The starting design is a 64-residue minibinder with three helices. Its target is a DUF676 domain-containing protein from Acaryochloris, possibly just one domain of it. At the outset the binder cannot be placed on the target with any certainty. All structures and outcomes here are computed, so every change in binding is a prediction rather than a measurement.

Target: MKVLLIHGLGRSPLSVFGLSQYLQQAGYRTELFGYSSQIESYAQIIERLQHRLGELEPERYGIIAHSLGAVLVRSVITPHSSFTPNPVILLGPPNQSPRIAQLAQRLSPLSPFAGECLQNLADPSFYQQLPNLAIPHIIIAGTNGPRGTWSFFGNEVNDGILTLKEMQLEDCSRSIILPVNHIQMLNNPLVQQTILQILADPASKLEAHPI

Starting binder: MKYEFEIDENDEDAMKRLEYLMKVYVYIFRPDVDPEIPSEEKQEILTEEELKGIEEAAKEEMAQ

Backbone model:
Amino acid sequence: MKVLLIHGLGRSPLSVFGLSQYLQQAGYRTELFGYSSQIESYAQIIERLQHRLGELEPERYGIIAHSLGAVLVRSVITPHSSFTPNPVILLGPPNQSPRIAQLAQRLSPLSPFAGECLQNLADPSFYQQLPNLAIPHIIIAGTNGPRGTWSFFGNEVNDGILTLKEMQLEDCSRSIILPVNHIQMLNNPLVQQTILQILADPASKLEAHPI
Amino acid sequence: MKYEFEIDENDEDAMKRLEYLMKVYVYIFRPDVDPEIPSEEKQEILTEEELKGIEEAAKEEMAQ
């Protein structure tokens, strides 16, 4: 089975390379979907991802998407699309406009590296026009973000970038909550082992009838 | 757009928030740098009850 790995905002395929190597050592074929959230328009990224999913569809394939990568998947896989990846694993997905993205967008005039991806994440109206992901998927959510008077999030449970509420866990087939940080989760052994367990039995929830 | 703020360098919480803001800025705007986003200092394995409690609290918050 091939697994497509999709990195997050401001990152590159390098951020998912360690996870890719871990899965390859376990016998999976992996592919890294690269894009620039700073240079490419959102529409250009979506068009490229949509084209690549169309090429994968003749075979069974899975998707693992981190952060913004999950929003890209949600944009490509609509109620009207025919894409059927299985499993679909979302790592720390911003399923509603994150407060940190809204703050970062207000600071974007200070940086030449701002782009449409950040603009969309920071825009609640973008999310209002974006249907929920129409296919079965699994969310792995982190909780090891700071809480207290010095945190952006006060006492809300968070992964350091997103609150648990912003991940909208009720909108998935299954949620898995781990004591991990939003960035470091990609190379966290507990997260990697959890992903491998899901890949080994992605159909078990419906069709898992081992003899 | 104009941003103004004051920071007392002897206020430990304010200095932690500033460091956190800087790391978030690097995470979003510096693709060539992988920042260490702050975490709780102690990562304990949560019990099943504690994990369930966190999940229920998050679901209740979203229902508001």

Each round makes substitutions in the running best, which is initially the starting design.

Problem 1. Were the binder to carry E61H, how would it fare relative to the running best?

Solution. Likely on par, so E61 stays. This helix 3 substitution trades a negative charge for a mostly neutral ring. Neither version has a reliable pose from which to read contacts.

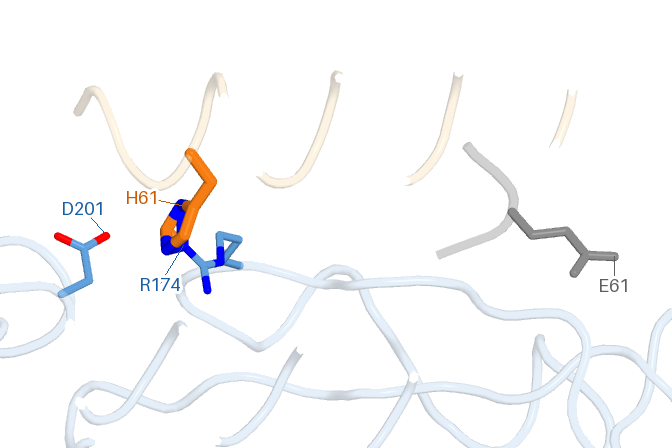
E61H near target R174 and D201, with the old binder laid onto the new pose, the old side chain gray, the new one orange and target residues blue. The close-ups each come from a single predicted structure, whose polar contacts are dashed; the discussion ignores those that don't recur across predictions.

Problem 2. Does Y20M/P35L cost us anything in binding?

Solution. Yes, some predicted binding is lost, and the pair is dropped. Helix 1 gives up an aromatic ring and its hydroxyl, while a loop loses a stiffening proline. With the binder still unplaced, either could be responsible.

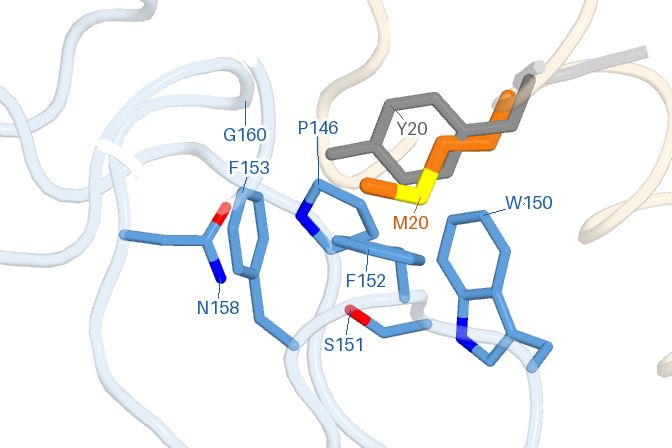
Y20M with target P146, W150, F152, F153 and G160.

Problem 3. Any binding penalty from R17F/Y27D?

Solution. Yes, a penalty is predicted, so neither is kept. Helix 1 swaps a positive charge for a ring at one position and a ring for a negative charge at another. There are no dependable contacts to explain the decline.

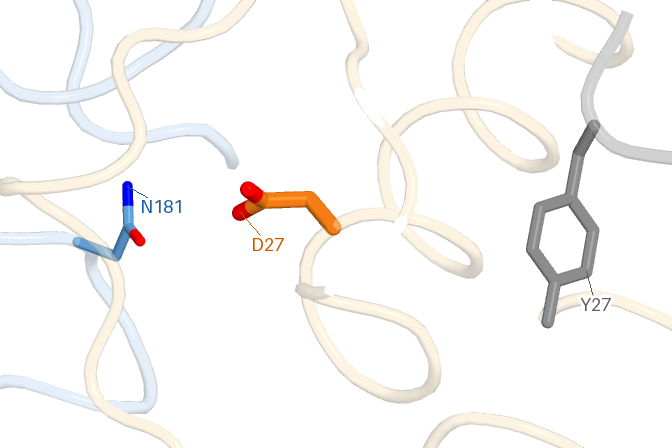
Y27D near target N181, with the old binder laid onto the new pose.

Problem 4. How would a binder carrying F29M fare against the running best?

Solution. Likely about the same, and F29 remains. Methionine keeps this helix 1 position hydrophobic while replacing a rigid ring with a flexible chain. The binder's placement stays uncertain.

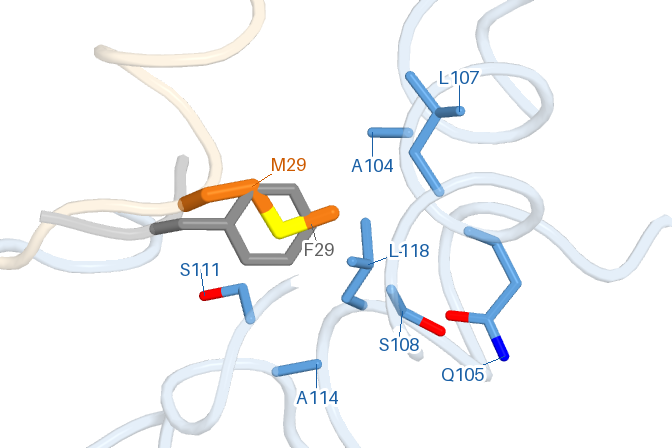
F29M with target A104, L107, S111, A114 and L118.

Problem 5. Does I37Y cost any binding?

Solution. No cost; predicted binding holds, but without a gain I37 is retained. A branched loop side chain becomes a larger, more polar aromatic one, and neither version settles on the target.

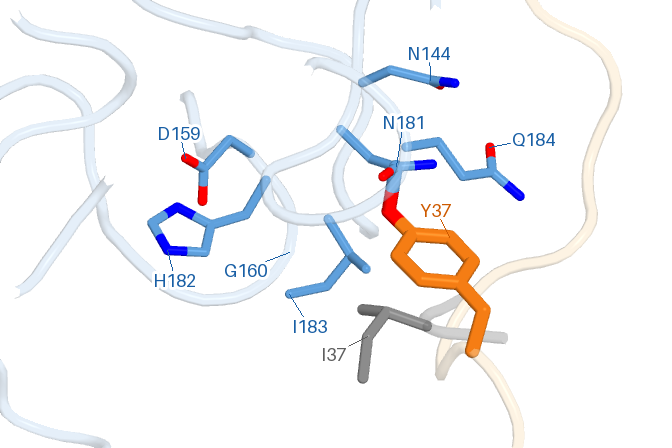
I37Y with target N144, D159, H182, I183 and Q184.

Problem 6. Any penalty from M1E/E40I?

Solution. None is predicted, and no bonus either. This variant does take up a pose: binder I40 in helix 2 lies against target N144 and R147 and makes a backbone-to-backbone hydrogen bond with N144. Binder E1 finds no lasting partner. New contacts need not mean a better design, and the pair is set aside.

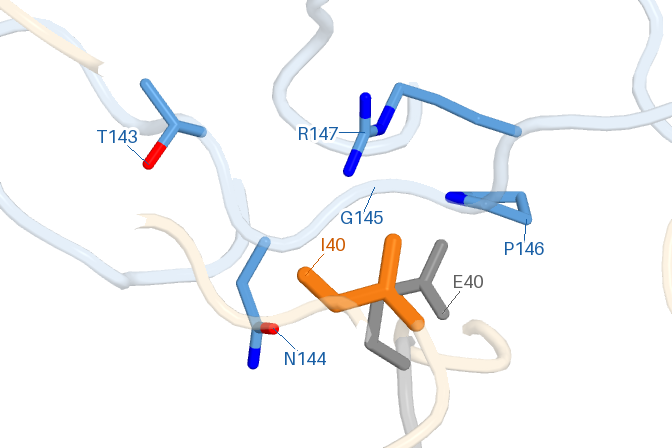
E40I with target N144, P146 and R147.

Problem 7. Were the binder to carry K16M/Y20F, how would it compare?

Solution. Likely worse than the running best, which stands. Helix 1 loses a positive charge and a hydroxyl, becoming more hydrophobic. Neither design has a trustworthy pose, so the cause is unresolved.

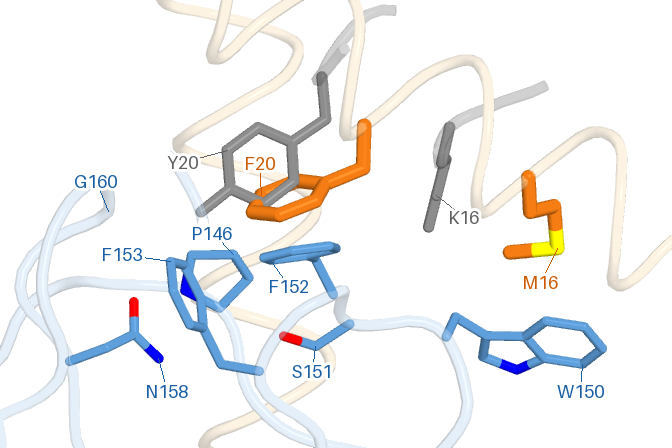
Y20F and K16M with target P146, W150, F152, F153 and G160.

Problem 8. Does R17L/P31Q cost us anything?

Solution. Yes, binding is expected to weaken, and both are discarded. Leucine removes a charge from helix 1, and glutamine may loosen the loop that follows it. The binder remains unplaced, so contacts offer no explanation.

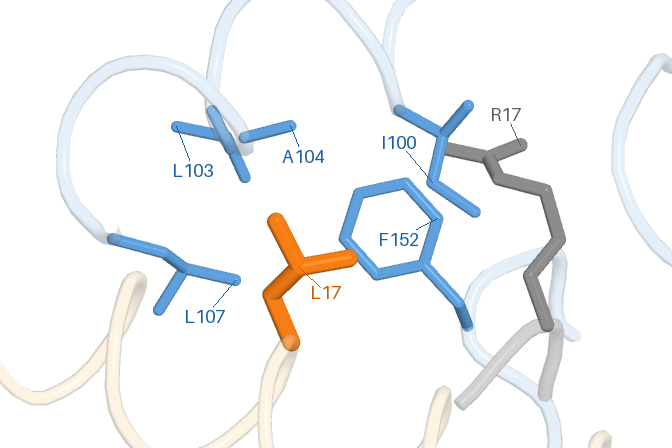
R17L near target I100, L103, L107 and F152, with the old binder laid onto the new pose.

Problem 9. Any binding penalty from Y25R/E40D?

Solution. Yes, a computed penalty, so the starting design remains the running best. An aromatic residue in helix 1 becomes positively charged, and an acidic one in helix 2 shortens to aspartate, generally a poorer helix former. Either might hurt, but no reliable pose shows how.

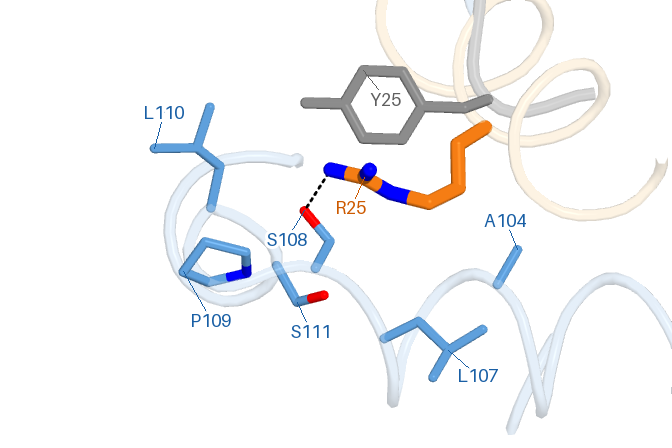
Y25R with target L107, S108, P109 and L110.

Problem 10. With E55R, how would the binder fare relative to the running best?

Solution. Likely far better, and E55R is carried forward. The binder now has a defined pose, yet R55 in helix 3 makes no consistent contact with the target, so direct contacts do not explain the gain. Reversing one charge on this very acidic binder may ease internal repulsion or improve its overall electrostatic fit to the target.

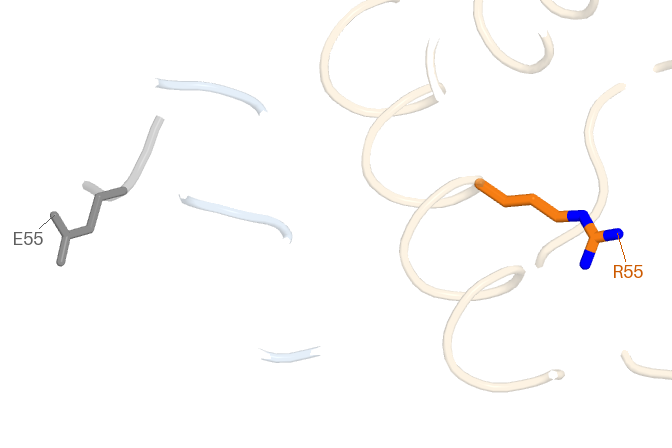
E55R, with the old binder laid onto the new pose and no target residue near enough to draw.

Problem 11. Does R17M/E36M cost us anything in binding?

Solution. No, it gains predicted binding, and both join E55R in the running best. In helix 1, R17 hydrogen bonds to the backbone of target T149 and W150 and rests against W150 and F152; M17 keeps only the F152 contact. In the loop, M36 gives up the hydrogen bond from E36 to target Q184, but still touches that residue and also reaches I183.

Elsewhere, binder Y27 meets target I161, and binder E61 forms a salt bridge with target R99. Binder Y20 and L21 lose touch with target W150 and F152, respectively. Flexible, nonpolar methionines plausibly suit these hydrophobic patches, though neither substitution can be credited alone.

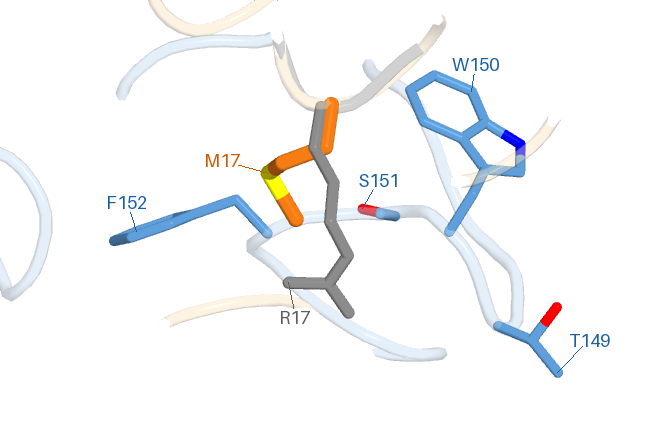
R17M with target T149, W150, S151 and F152.

Problem 12. Any binding penalty from R30Y/R55D?

Solution. Yes, a large predicted penalty, and the pair is rejected. In the running best, loop residue R30 makes a backbone hydrogen bond to target R11, while binder R55 has no steady partner on the target. The variant can no longer be placed reliably. It removes two positive charges and adds a negative one, which may undo the benefit of round 10, but this round cannot separate the substitutions.

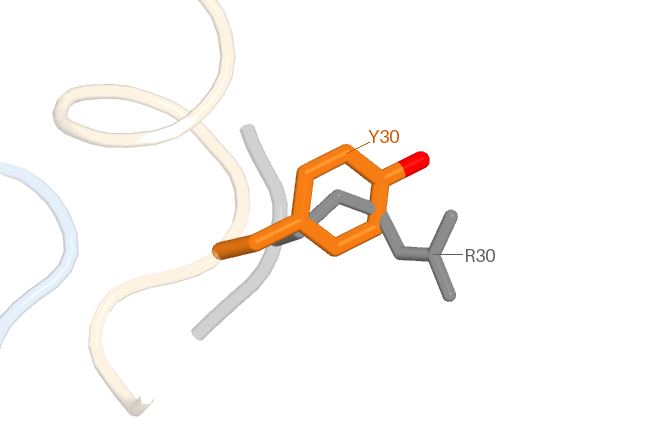
R30Y, with no target residue near enough to draw.

Problem 13. Were the binder to carry L21I/V33L, how would it fare?

Solution. Likely far worse, so the running best is unchanged. Binder L21 in helix 1 sits against target L103, and binder V33 in the loop just grazes target R11. With the substitutions, the pose becomes uncertain. Both preserve hydrophobicity, so shape is the likely issue: isoleucine branches closer to the backbone than leucine, and leucine needs more room than valine.

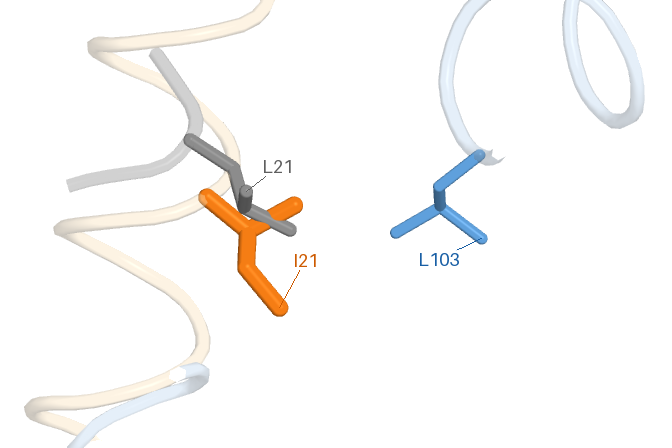
L21I with target L103.

Problem 14. Does K23M/E61L cost any binding?

Solution. No cost; modelled binding holds, though the pair is not adopted. In helix 1, M23 keeps the contact K23 makes with target I183 and adds I161. In helix 3, L61 loses the salt bridge to target R99 but still lies against L103 and F152. Binder Y20 also parts from target F153. The gains and losses may cancel, or each may matter little.

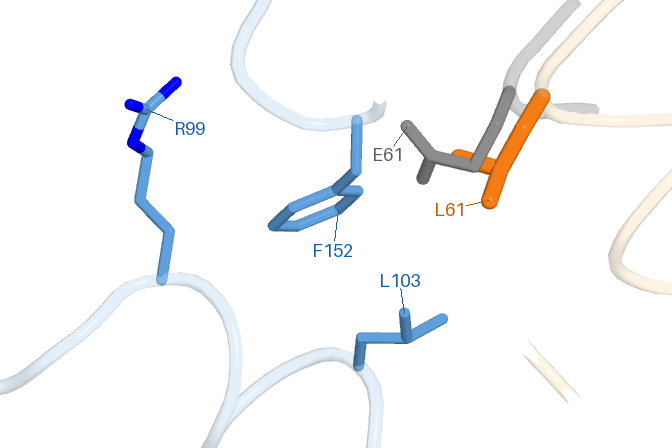
E61L with target R99, L103 and F152.

Problem 15. Any penalty from K23M alone?

Solution. None is expected, and no bonus either, so K23 stays. Lysine and methionine both lean on target I183, suggesting that a long nonpolar stretch does the work and the charge is dispensable. Read alongside round 14, this implies that E61L is also roughly neutral, despite removing a salt bridge.

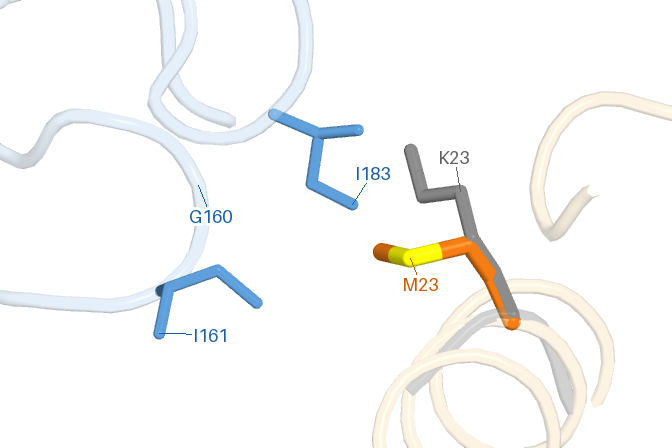
K23M with target G160, I161 and I183.

Problem 16. How would the binder fare with R30Y alone?

Solution. Likely far worse than the running best, so R30 is retained. Y30 preserves the backbone hydrogen bond to target R11, but the binder shifts. Binder V26 loses its own backbone bond to R11, and binder Y20 and K23 leave target F153 and I183, respectively. New contacts from binder M17, L21 and V24 to target W150, F152 and I161, in that order, do not compensate.

The arginine may therefore support the pose through its charge or its effect on the loop. R30Y alone suffices for a large predicted loss, which leaves the part played by R55D in round 12 unknown.

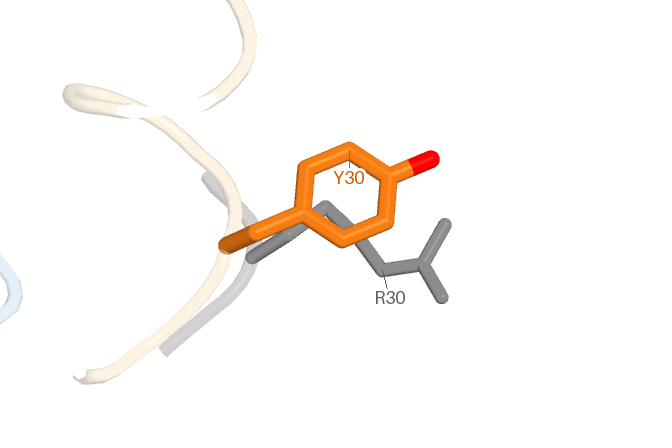
R30Y as a single substitution, with no target residue close enough to show.

Problem 17. Does M17L/A57L cost us anything in binding?

Solution. Yes, predicted binding falls, and neither is kept. Where M17 rests on target F152, L17 only brushes W150 and F152. In helix 3, A57 scarcely reaches target L107, whereas L57 lies against both L103 and L107. Meanwhile, binder L21 loses target L103, and binder R30 loses its backbone bond to target R11. Leucine may fit less well at 17, or the added bulk at 57 may displace neighbouring contacts.

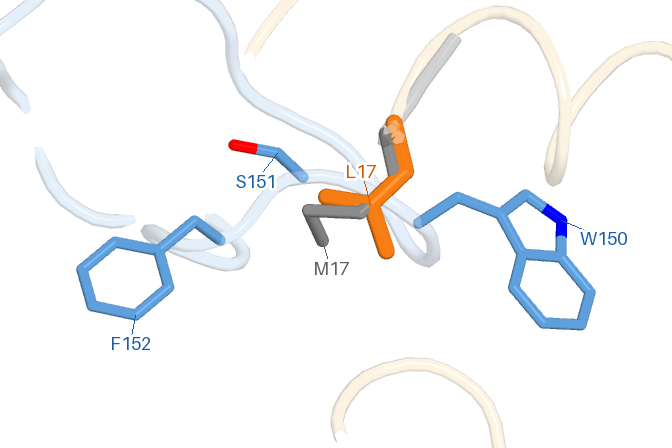
M17L with target W150, S151 and F152.

Problem 18. Any binding penalty from K16I/F29R?

Solution. Yes, a large one is predicted, and the pair is dropped. In helix 1 of the running best, K16 lies against target W150, and F29 nestles among target A104, L107, S108, S111, A114 and L118. The variant has no dependable pose. Putting a charge into that largely nonpolar pocket is a plausible cause, but the shorter, branched isoleucine at 16 could also contribute.

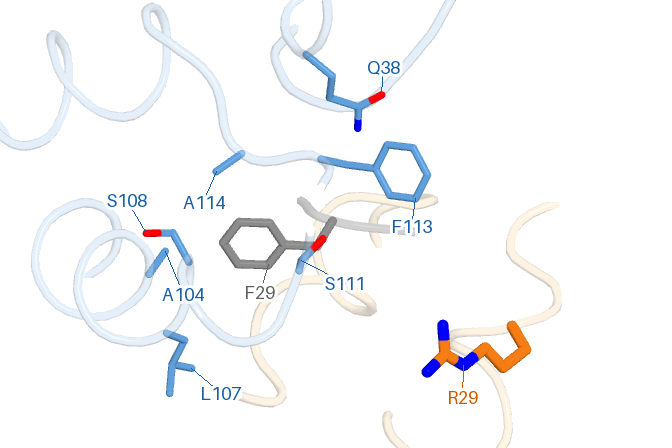
F29R near target A104, L107, S111, F113 and A114, with the variant laid onto the earlier design's pose.

The overall best is the design from round 11, carrying R17M/E36M/E55R. It is predicted to bind far better than the start, with a confidently modelled interface.

Final binder: MKYEFEIDENDEDAMKMLEYLMKVYVYIFRPDVDPMIPSEEKQEILTEEELKGIREAAKEEMAQ

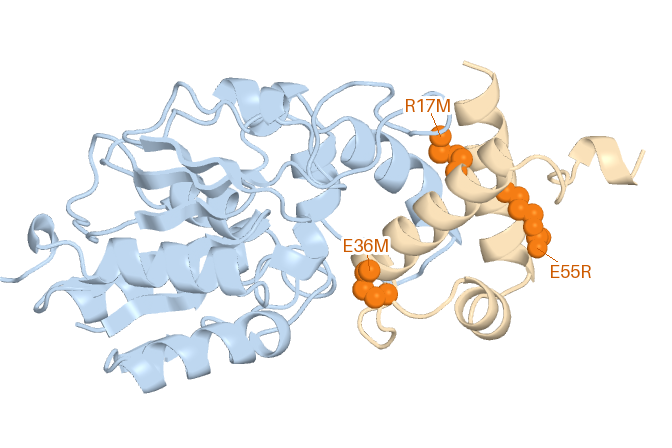
The whole final complex, with the target pale blue, the binder pale orange and the side chains from R17M/E36M/E55R as orange spheres.

Against this target, the predictions favor a binder whose helix 1 presents a broad hydrophobic and aromatic face. Binder Y20 lies among target I100, P146, F152 and F153 and hydrogen bonds to the backbone of G160. Binder Y25 covers target L107 and L110, and binder Y27 meets target R11, I161, H182 and I183. Binder F29 fills the pocket around target A104 and L118, while binder L21, V24 and I28 add aliphatic contacts. Where the helix ends, binder V26, Y27 and R30 make backbone hydrogen bonds to target R11.

Around that core, the predictions favor the methionine pair at binder positions 17 and 36, beside target F152 and I183. The clearest single-substitution evidence supports arginine at binder positions 30 and 55, although direct side-chain contacts explain neither preference. Binder position 23 accepts lysine or methionine, and 61 appears to accept glutamate or leucine.

The predictions argue against tyrosine at binder position 30 or a return to glutamate at 55. With less certainty, because these substitutions come in pairs, they also disfavor charges at 25, 27 or 29, replacing Y20 or the loop prolines at 31 and 35, leucine or phenylalanine at 17, and reshaping the hydrophobic side chains at 21, 33 or 57.